# Nanobody mutations against a Pseudomonas DUF7683 domain-containing protein

Target, the DUF7683 domain-containing protein: MKHVIEVFDRQTEDLLLTVDVPASRRKALRALMNWQQPDDEFDGHDLSSEQVKVLEDWTGKSLLGANNVVQLVCTE

Starting nanobody (VHH), numbered sequentially along the chain: EVQLVESGGGLVQAGGSLRLSCAASGFTSRILLMTWYRQAPGKEREWVAAITSDGETEYADSVKGRFTISRDNSKNTVYLQMNSLKPEDTAVYYCNVVERFSRYDVRSYWGQGTQVTVSS

A model of the two together, with the target as the first chain:
């Protein structure tokens, strides 16, 4: 199971950036997302600005922006 | 008012040990995740170890086998036991707490840091 952060331009809907969530952070990711159902991990999720800030701390990448839409997706 | 207070830092010789503490107070909701980060001079902050509310732990590769994270739920305190310290472990160590804000959202808080210096 692999989770990826996707950053889109809000206006154009272009994909601007993809960043992998490290496999070593899967337990923290489950805590951050507060997934309650087994299938939640496989779904795509829009992220709140606070969740994005936490993910910036994990990845060292700039993700948050006024014109950015940030989603978490499962690719596997 | 939410407060995170790190303690336990100091000067230690290589091969030595230190135990860091992060006391969390003022939280009104469930703490989901507590993480230690560190930042050495001139470097980016990096995560070191994390523990979930369920007691599951994660470690950066650079510290596996040497560092142990634990928590005392009755005190909302997280500990980092650091053994076999190396000069490259020299950094300011920060505690980060993620609290459940609502069913779908969180809040994140940072401490002010505690200095760890490992001399050769």

All structures and binding outcomes described here were predicted by computation, and none was measured.

## Round 1: T35N + E56Q

The starting nanobody was the first template. Its Thr35 (CDR1) grazed target Arg25, and Glu56 (CDR2) rested against target Lys27. Predicted binding after T35N + E56Q was much weaker. No reliable complex emerged. Removing a negative charge beside Lys27 may have contributed, but the two mutations could not be separated.

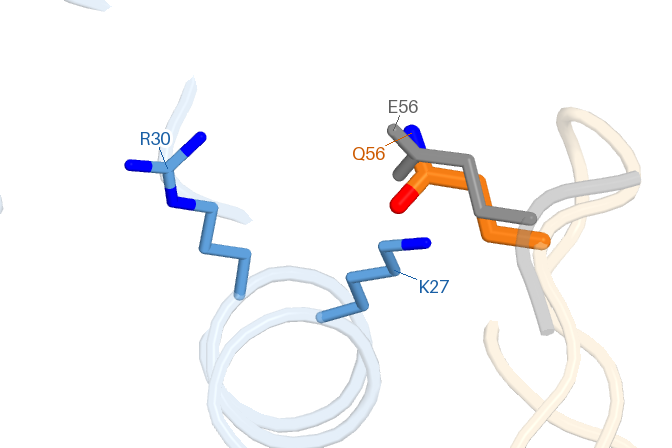
E56Q near target Lys27 and Arg30, with the old side chain gray, the new one orange and target residues blue. The close-ups each come from a single predicted structure, whose polar contacts are dashed; the discussion ignores those that don't recur across predictions.

## Round 2: E56D + S108N

Glu56 lay against target Lys27, while Ser108 (CDR3) brushed target Val54. Computed affinity increased, and this variant became the template.

Asp56 stayed on Lys27, and Asn108 lightly touched target Glu50, Lys53 and Val54. Binder Leu33 and Thr52 gained contact with target Ala31, and binder Leu32 with target Asn34. Binder Thr57 lost its backbone hydrogen bond to Lys27, and binder Glu58 its salt bridge to target Arg25. A shorter acid may have let CDR2 settle closer while keeping its charge, though Asn108 could also have been responsible.

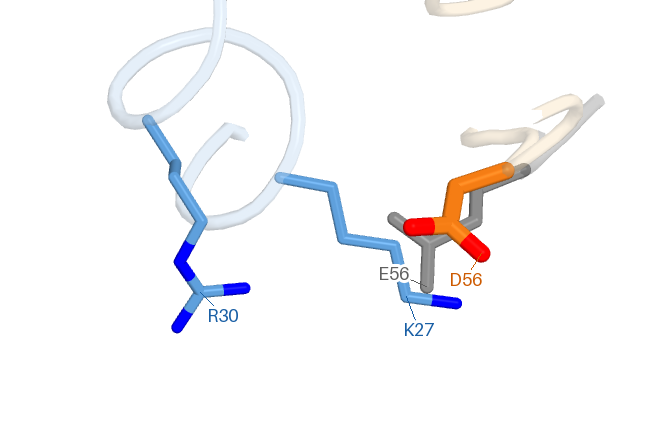
E56D beside target Lys27 and Arg30.

## Round 3: Y104R + V106I

In CDR3, Tyr104 skimmed target Gln51, and Val106 packed against target Glu50 and Gln51. These mutations greatly loosened the modelled grip on the target.

Arg104 found no lasting partner, while Ile106 kept valine's contacts. Binder Arg100 gained a hydrogen bond to target Asn34, but binder Leu32 and Leu33 left target Asn34 and Ala31, respectively. Extra bulk at 106 may have displaced the binder.

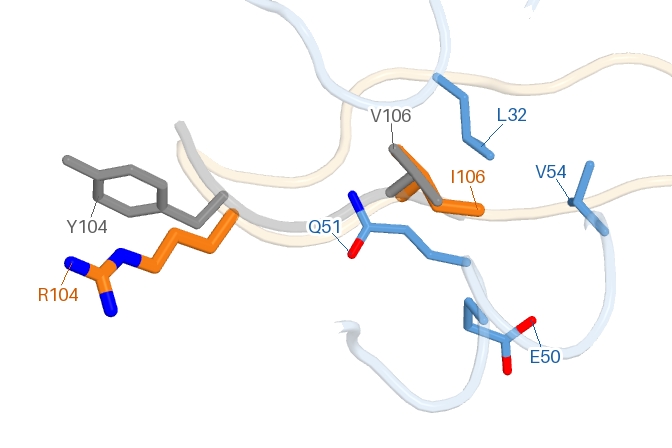
V106I and Y104R with target Leu32, Glu50, Gln51 and Val54.

## Round 4: Y104N + N108G

Tyr104 made marginal contact with target Gln51, as did Asn108 with target Glu50, Lys53 and Val54. Relative to the template, the variant was predicted to be a poorer binder.

Asn104 hydrogen-bonded to target Gln51 and, through the backbone, to target Ser48, but Gly108 had no steady contact. Among other shifts, framework Tyr37 lost its hydrogen bond to target Trp58. Glycine may have made CDR3 too flexible, outweighing the new bonds.

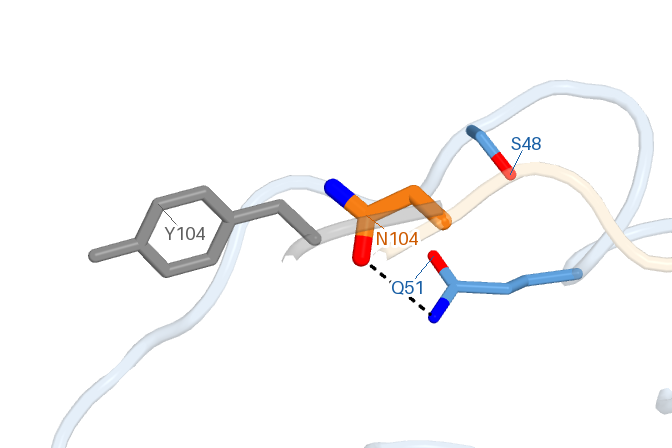
Y104N with target Ser48 and Gln51.

## Round 5: D56F + V98I

Asp56 sat against target Lys27, and Val98 (CDR3) was just within reach of target Leu32 and Val54. Under D56F + V98I, predicted binding was far worse. The binder could not be placed with confidence. Phenylalanine removed a charge complementary to Lys27, and isoleucine added bulk near the target helices; either could have been costly.

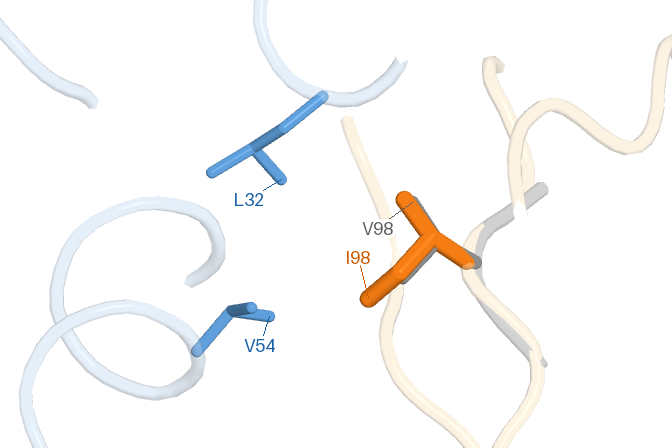
V98I, overlaid on the template's pose, with target Leu32 and Val54.

## Round 6: R103P + R107K

In CDR3, Arg103 grazed target Met33 and Asn34, and Arg107 grazed target Glu50. Modelled binding was stronger after these mutations, and both were carried forward.

Pro103 and Lys107 made the same faint contacts, so the interface did not explain the gain. Proline may have stiffened the loop in a suitable shape, while lysine preserved the positive charge near Glu50.

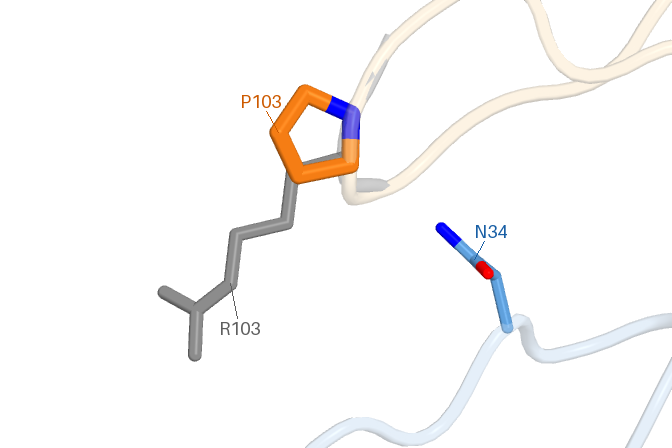
R103P beside target Asn34.

## Round 7: L33K + D56Q

Leu33 (CDR1) packed against target Ala28 and Ala31, and Asp56 against target Lys27. Computed affinity fell sharply, and no dependable pose was found. Lysine probably suited the nonpolar alanine patch poorly, although the loss of the acid at 56 offered a second explanation.

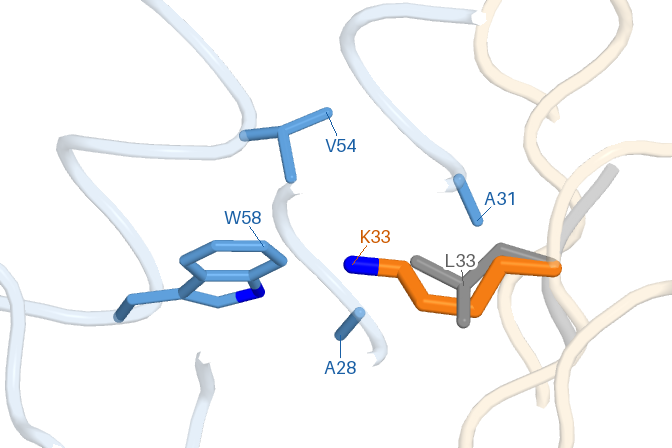
L33K, overlaid on the template's pose, with target Ala28, Ala31, Val54 and Trp58.

## Round 8: T57I + Y104E

Thr57 (CDR2) and Tyr104 only brushed target Lys27 and Gln51, respectively. The predicted grip stayed about as it was, and the template was retained.

Ile57 and Glu104 kept those light contacts, while binder Thr52 came away from Lys27. Both mutated positions seemed peripheral enough to accept different chemistry.

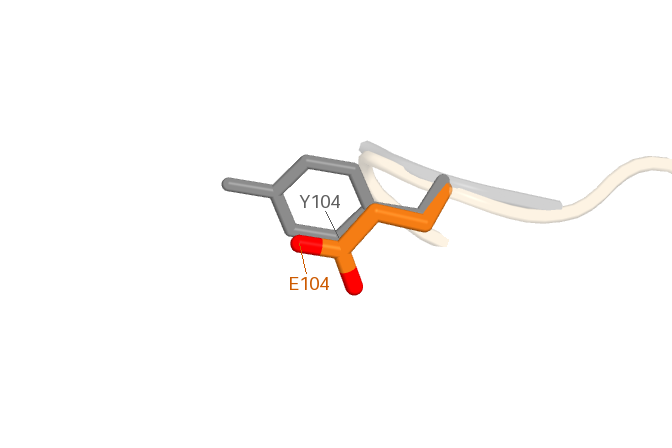
Close-up of Y104E, with no target residue near enough to draw.

## Round 9: E58I + P103I

Glu58 (CDR2) packed against target Arg25 and Lys27 and hydrogen-bonded to the backbone of target Arg26, Lys27 and Ala28. Pro103 lightly touched target Met33 and Asn34. The variant was a much poorer binder than the template in the prediction.

Its placement was uncertain. Glu58 appeared to cap the start of a target helix, where exposed backbone NH groups welcome a carboxylate. Isoleucine cannot accept those bonds, though losing the proline may also have mattered.

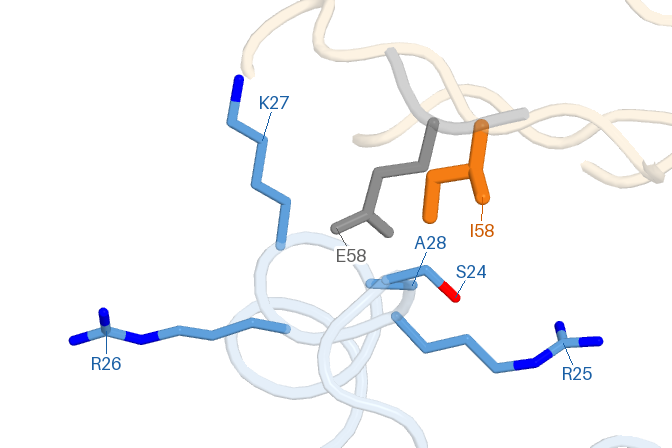
E58I with target Ser24, Arg25, Arg26, Lys27 and Ala28.

## Round 10: D56E + N108R

Asp56 contacted target Lys27, and Asn108 skimmed target Glu50, Lys53 and Val54. With these mutations, binding was expected to be far worse.

Glu56 still met Lys27. Arg108 packed against Lys53 and Val54 and formed a salt bridge with target Asp57, but brought its positive charge close to Lys53. Repulsion or crowding there, perhaps together with undoing E56D, may have outweighed the salt bridge.

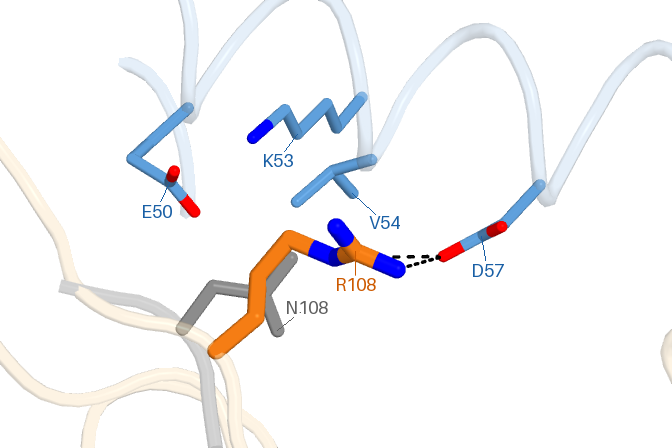
N108R with target Glu50, Lys53, Val54 and Asp57.

## Round 11: R100S + P103L

Arg100 (CDR3) grazed target Asn34, and Pro103 grazed target Met33 and Asn34. Predicted binding afterwards was much weaker.

Ser100 lost steady contact, while Leu103 packed on Asn34. Some polar contacts appeared elsewhere, but binder Leu32, Leu33 and Tyr37 lost their interactions with target Asn34, Ala31 and Trp58, respectively. A CDR3 without its proline may have seated the binder differently.

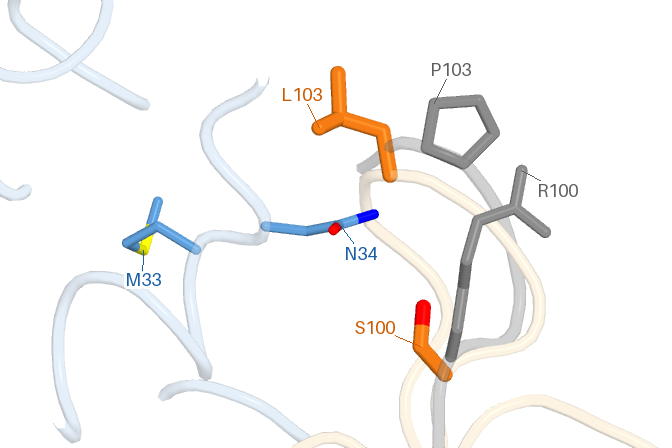
P103L and R100S with target Met33 and Asn34.

## Round 12: V98F + N108Y

Val98 lay at the edge of target Leu32 and Val54, and Asn108 at the edge of target Glu50, Lys53 and Val54. Computed affinity decreased steeply, with no convincing pose. Two aromatic rings probably needed more room than the surface around Val54 allowed.

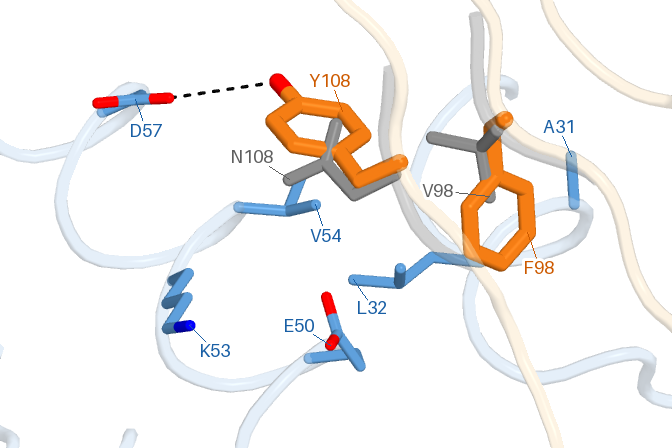
N108Y and V98F with target Ala31, Leu32, Glu50, Lys53, Val54 and Asp57.

## Round 13: K107Y + N108F

Lys107 and Asn108 both brushed target Glu50, with Asn108 also reaching target Lys53 and Val54. The mutations greatly loosened the predicted grip, leaving the binder's position unresolved. Bulk at 108 was again a plausible cause, as was the loss of positive charge near Glu50.

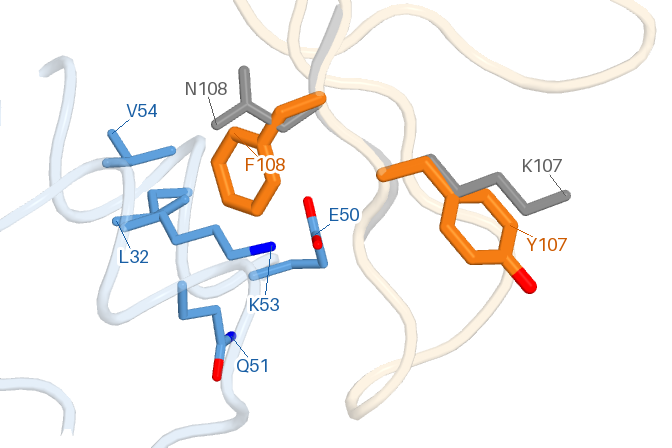
N108F and K107Y, overlaid on the template's pose, with target Leu32, Glu50, Gln51, Lys53 and Val54.

## Round 14: S53N + R100L

Ser53 (CDR2) had no persistent target contact, and Arg100 only grazed target Asn34. The variant was predicted to be a better binder and became the new template.

Asn53 remained off the target, whereas Leu100 packed against Asn34, which binder Leu32 no longer did. The compact, nonpolar leucine was the likelier contributor, although it was not tested alone.

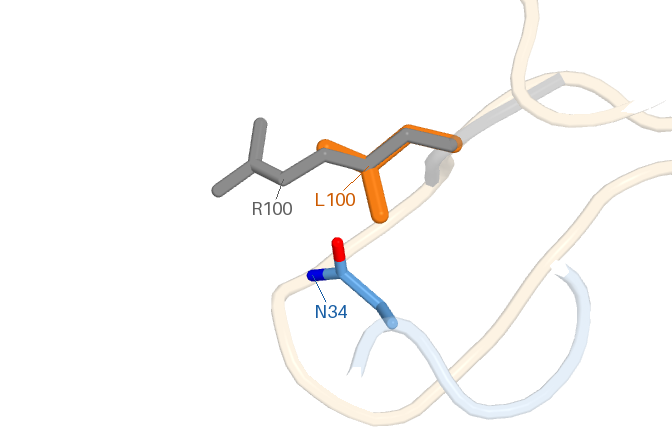
R100L beside target Asn34.

## Round 15: L100N + D105L

Leu100 rested on target Asn34, and Asp105 (CDR3) hydrogen-bonded to target Ser48. Under this pair, modelled binding was far worse.

Asn100 hydrogen-bonded to Asn34, but Leu105 had no stable partner, and binder Val106 slipped off target Glu50. Asp105 had probably anchored this stretch of CDR3, and trading leucine's packing for a hydrogen bond may have added to the loss.

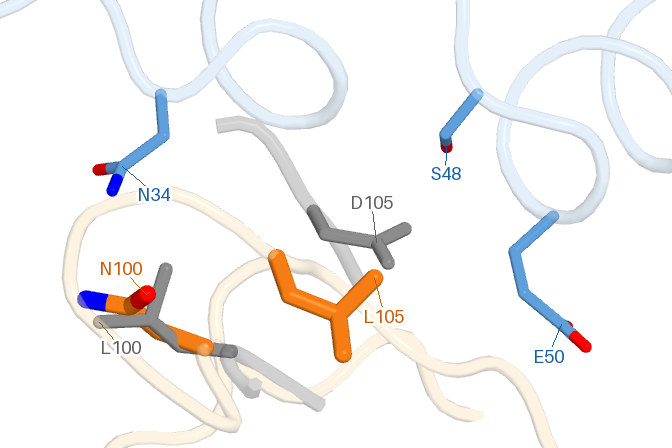
L100N and D105L with target Asn34, Ser48 and Glu50.

## Round 16: E58H + N108D

Glu58 bonded to the backbone of target Arg26, Lys27 and Ala28, while Asn108 skimmed target Glu50, Lys53 and Val54. Predicted binding was much weaker, and no trustworthy complex resulted. Histidine was unlikely to reproduce the carboxylate's helix cap, and Asp108 may have been repelled by target Glu50 or Asp57.

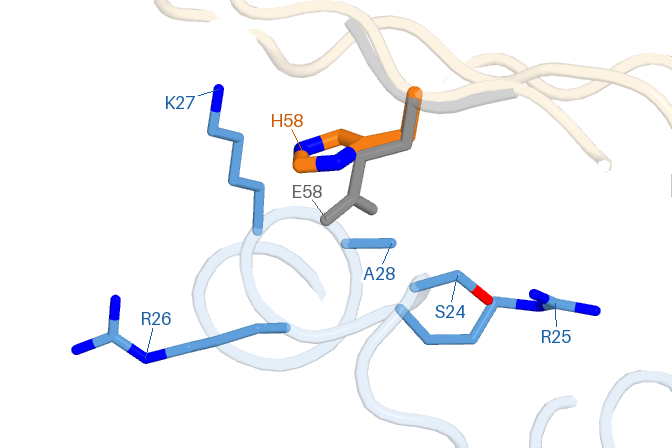
E58H, overlaid on the template's pose, with target Ser24, Arg25, Arg26, Lys27 and Ala28.

## Round 17: E58D + N108W

Glu58 held the backbone of target Arg26 to Ala28, and Asn108 lightly touched target Glu50, Lys53 and Val54. Computed affinity showed a large decrease.

Asp58 merely grazed target Ser24 and Arg25, without the backbone bonds, suggesting that length mattered as well as charge. Trp108 hydrogen-bonded to Glu50 and packed on target Lys53, Val54 and Asp57, but framework Trp110 lost Asp57, possibly crowded out.

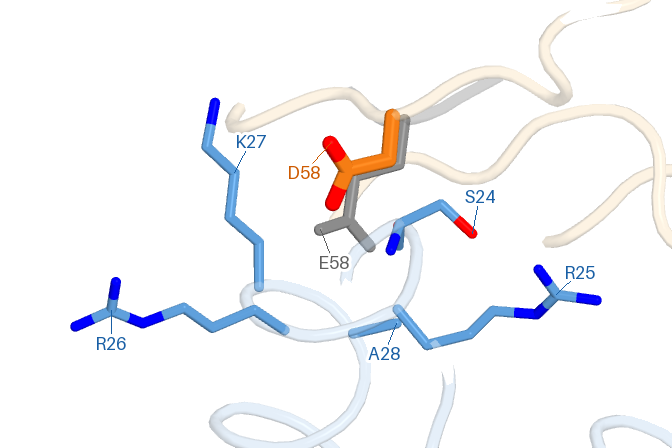
E58D with target Ser24, Arg25, Arg26, Lys27 and Ala28.

## Round 18: R30S + Y104N

Binder Arg30 (CDR1) brushed target Asn34, and Tyr104 brushed target Ser48 and Gln51. The modelled grip was essentially unchanged, and the template was kept.

Ser30 had no steady contact, Asn104 retained the faint ones, and binder Leu32 returned to Asn34. The tolerance of Y104N here pointed to N108G as the likelier liability in round 4, although the templates and accompanying mutations differed.

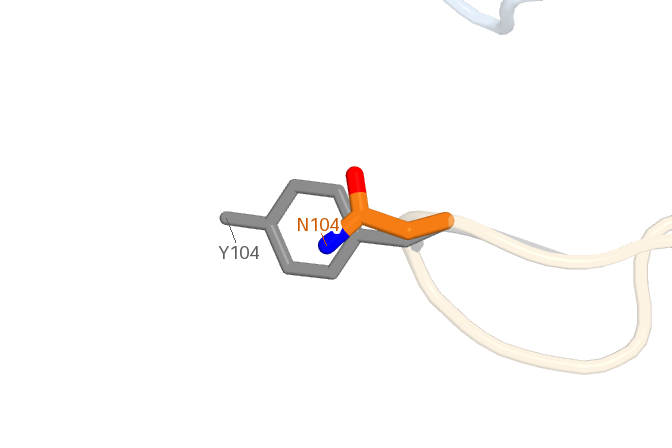
Close-up of Y104N, with no target residue near enough to draw.

## Final design

The best design came from round 14 and carried S53N + E56D + R100L + R103P + R107K + S108N. It had a confidently modelled interface and was predicted to bind far better than the starting nanobody.

Final sequence: EVQLVESGGGLVQAGGSLRLSCAASGFTSRILLMTWYRQAPGKEREWVAAITNDGDTEYADSVKGRFTISRDNSKNTVYLQMNSLKPEDTAVYYCNVVELFSPYDVKNYWGQGTQVTVSS

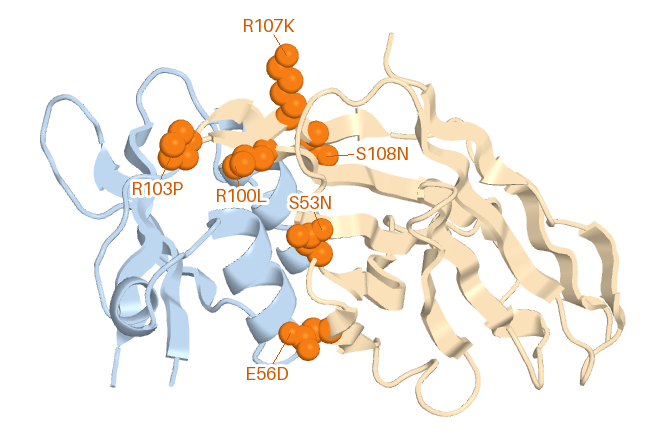
The final complex, with the target pale blue, the binder pale orange and side chains that differ from the start as orange spheres.

## What the predictions favored

Because mutations came in pairs, single-position preferences remained inferences. On the target helix beginning at Arg26, the predictions favored binder Glu58, an acid long enough to reach the backbone of Arg26 to Ala28. They also favored a short acid at binder position 56 beside target Lys27, and nonpolar Leu33 over target Ala28 and Ala31, supported by binder Thr52.

In CDR3, the preferred residues were leucine at 100 against target Asn34, proline at 103, Asp105 bonded to target Ser48, and compact Val106 against target Glu50 and Gln51. The framework completed the interface: Trp47 packed on target Arg25, Tyr37 and Trp110 packed on target Asp57, Arg45 formed a salt bridge with Asp57, and Tyr37 hydrogen-bonded to target Trp58.

The predictions disfavored variants that replaced Glu58, removed the acid at 56 or 105, charged position 33, or enlarged 98 or 106. At 108, small, neutral asparagine fared best, and variants with aromatic, charged or glycine residues fared worse. Binder positions 30, 57 and 104 tolerated some change, and added contacts alone did not ensure stronger predicted binding.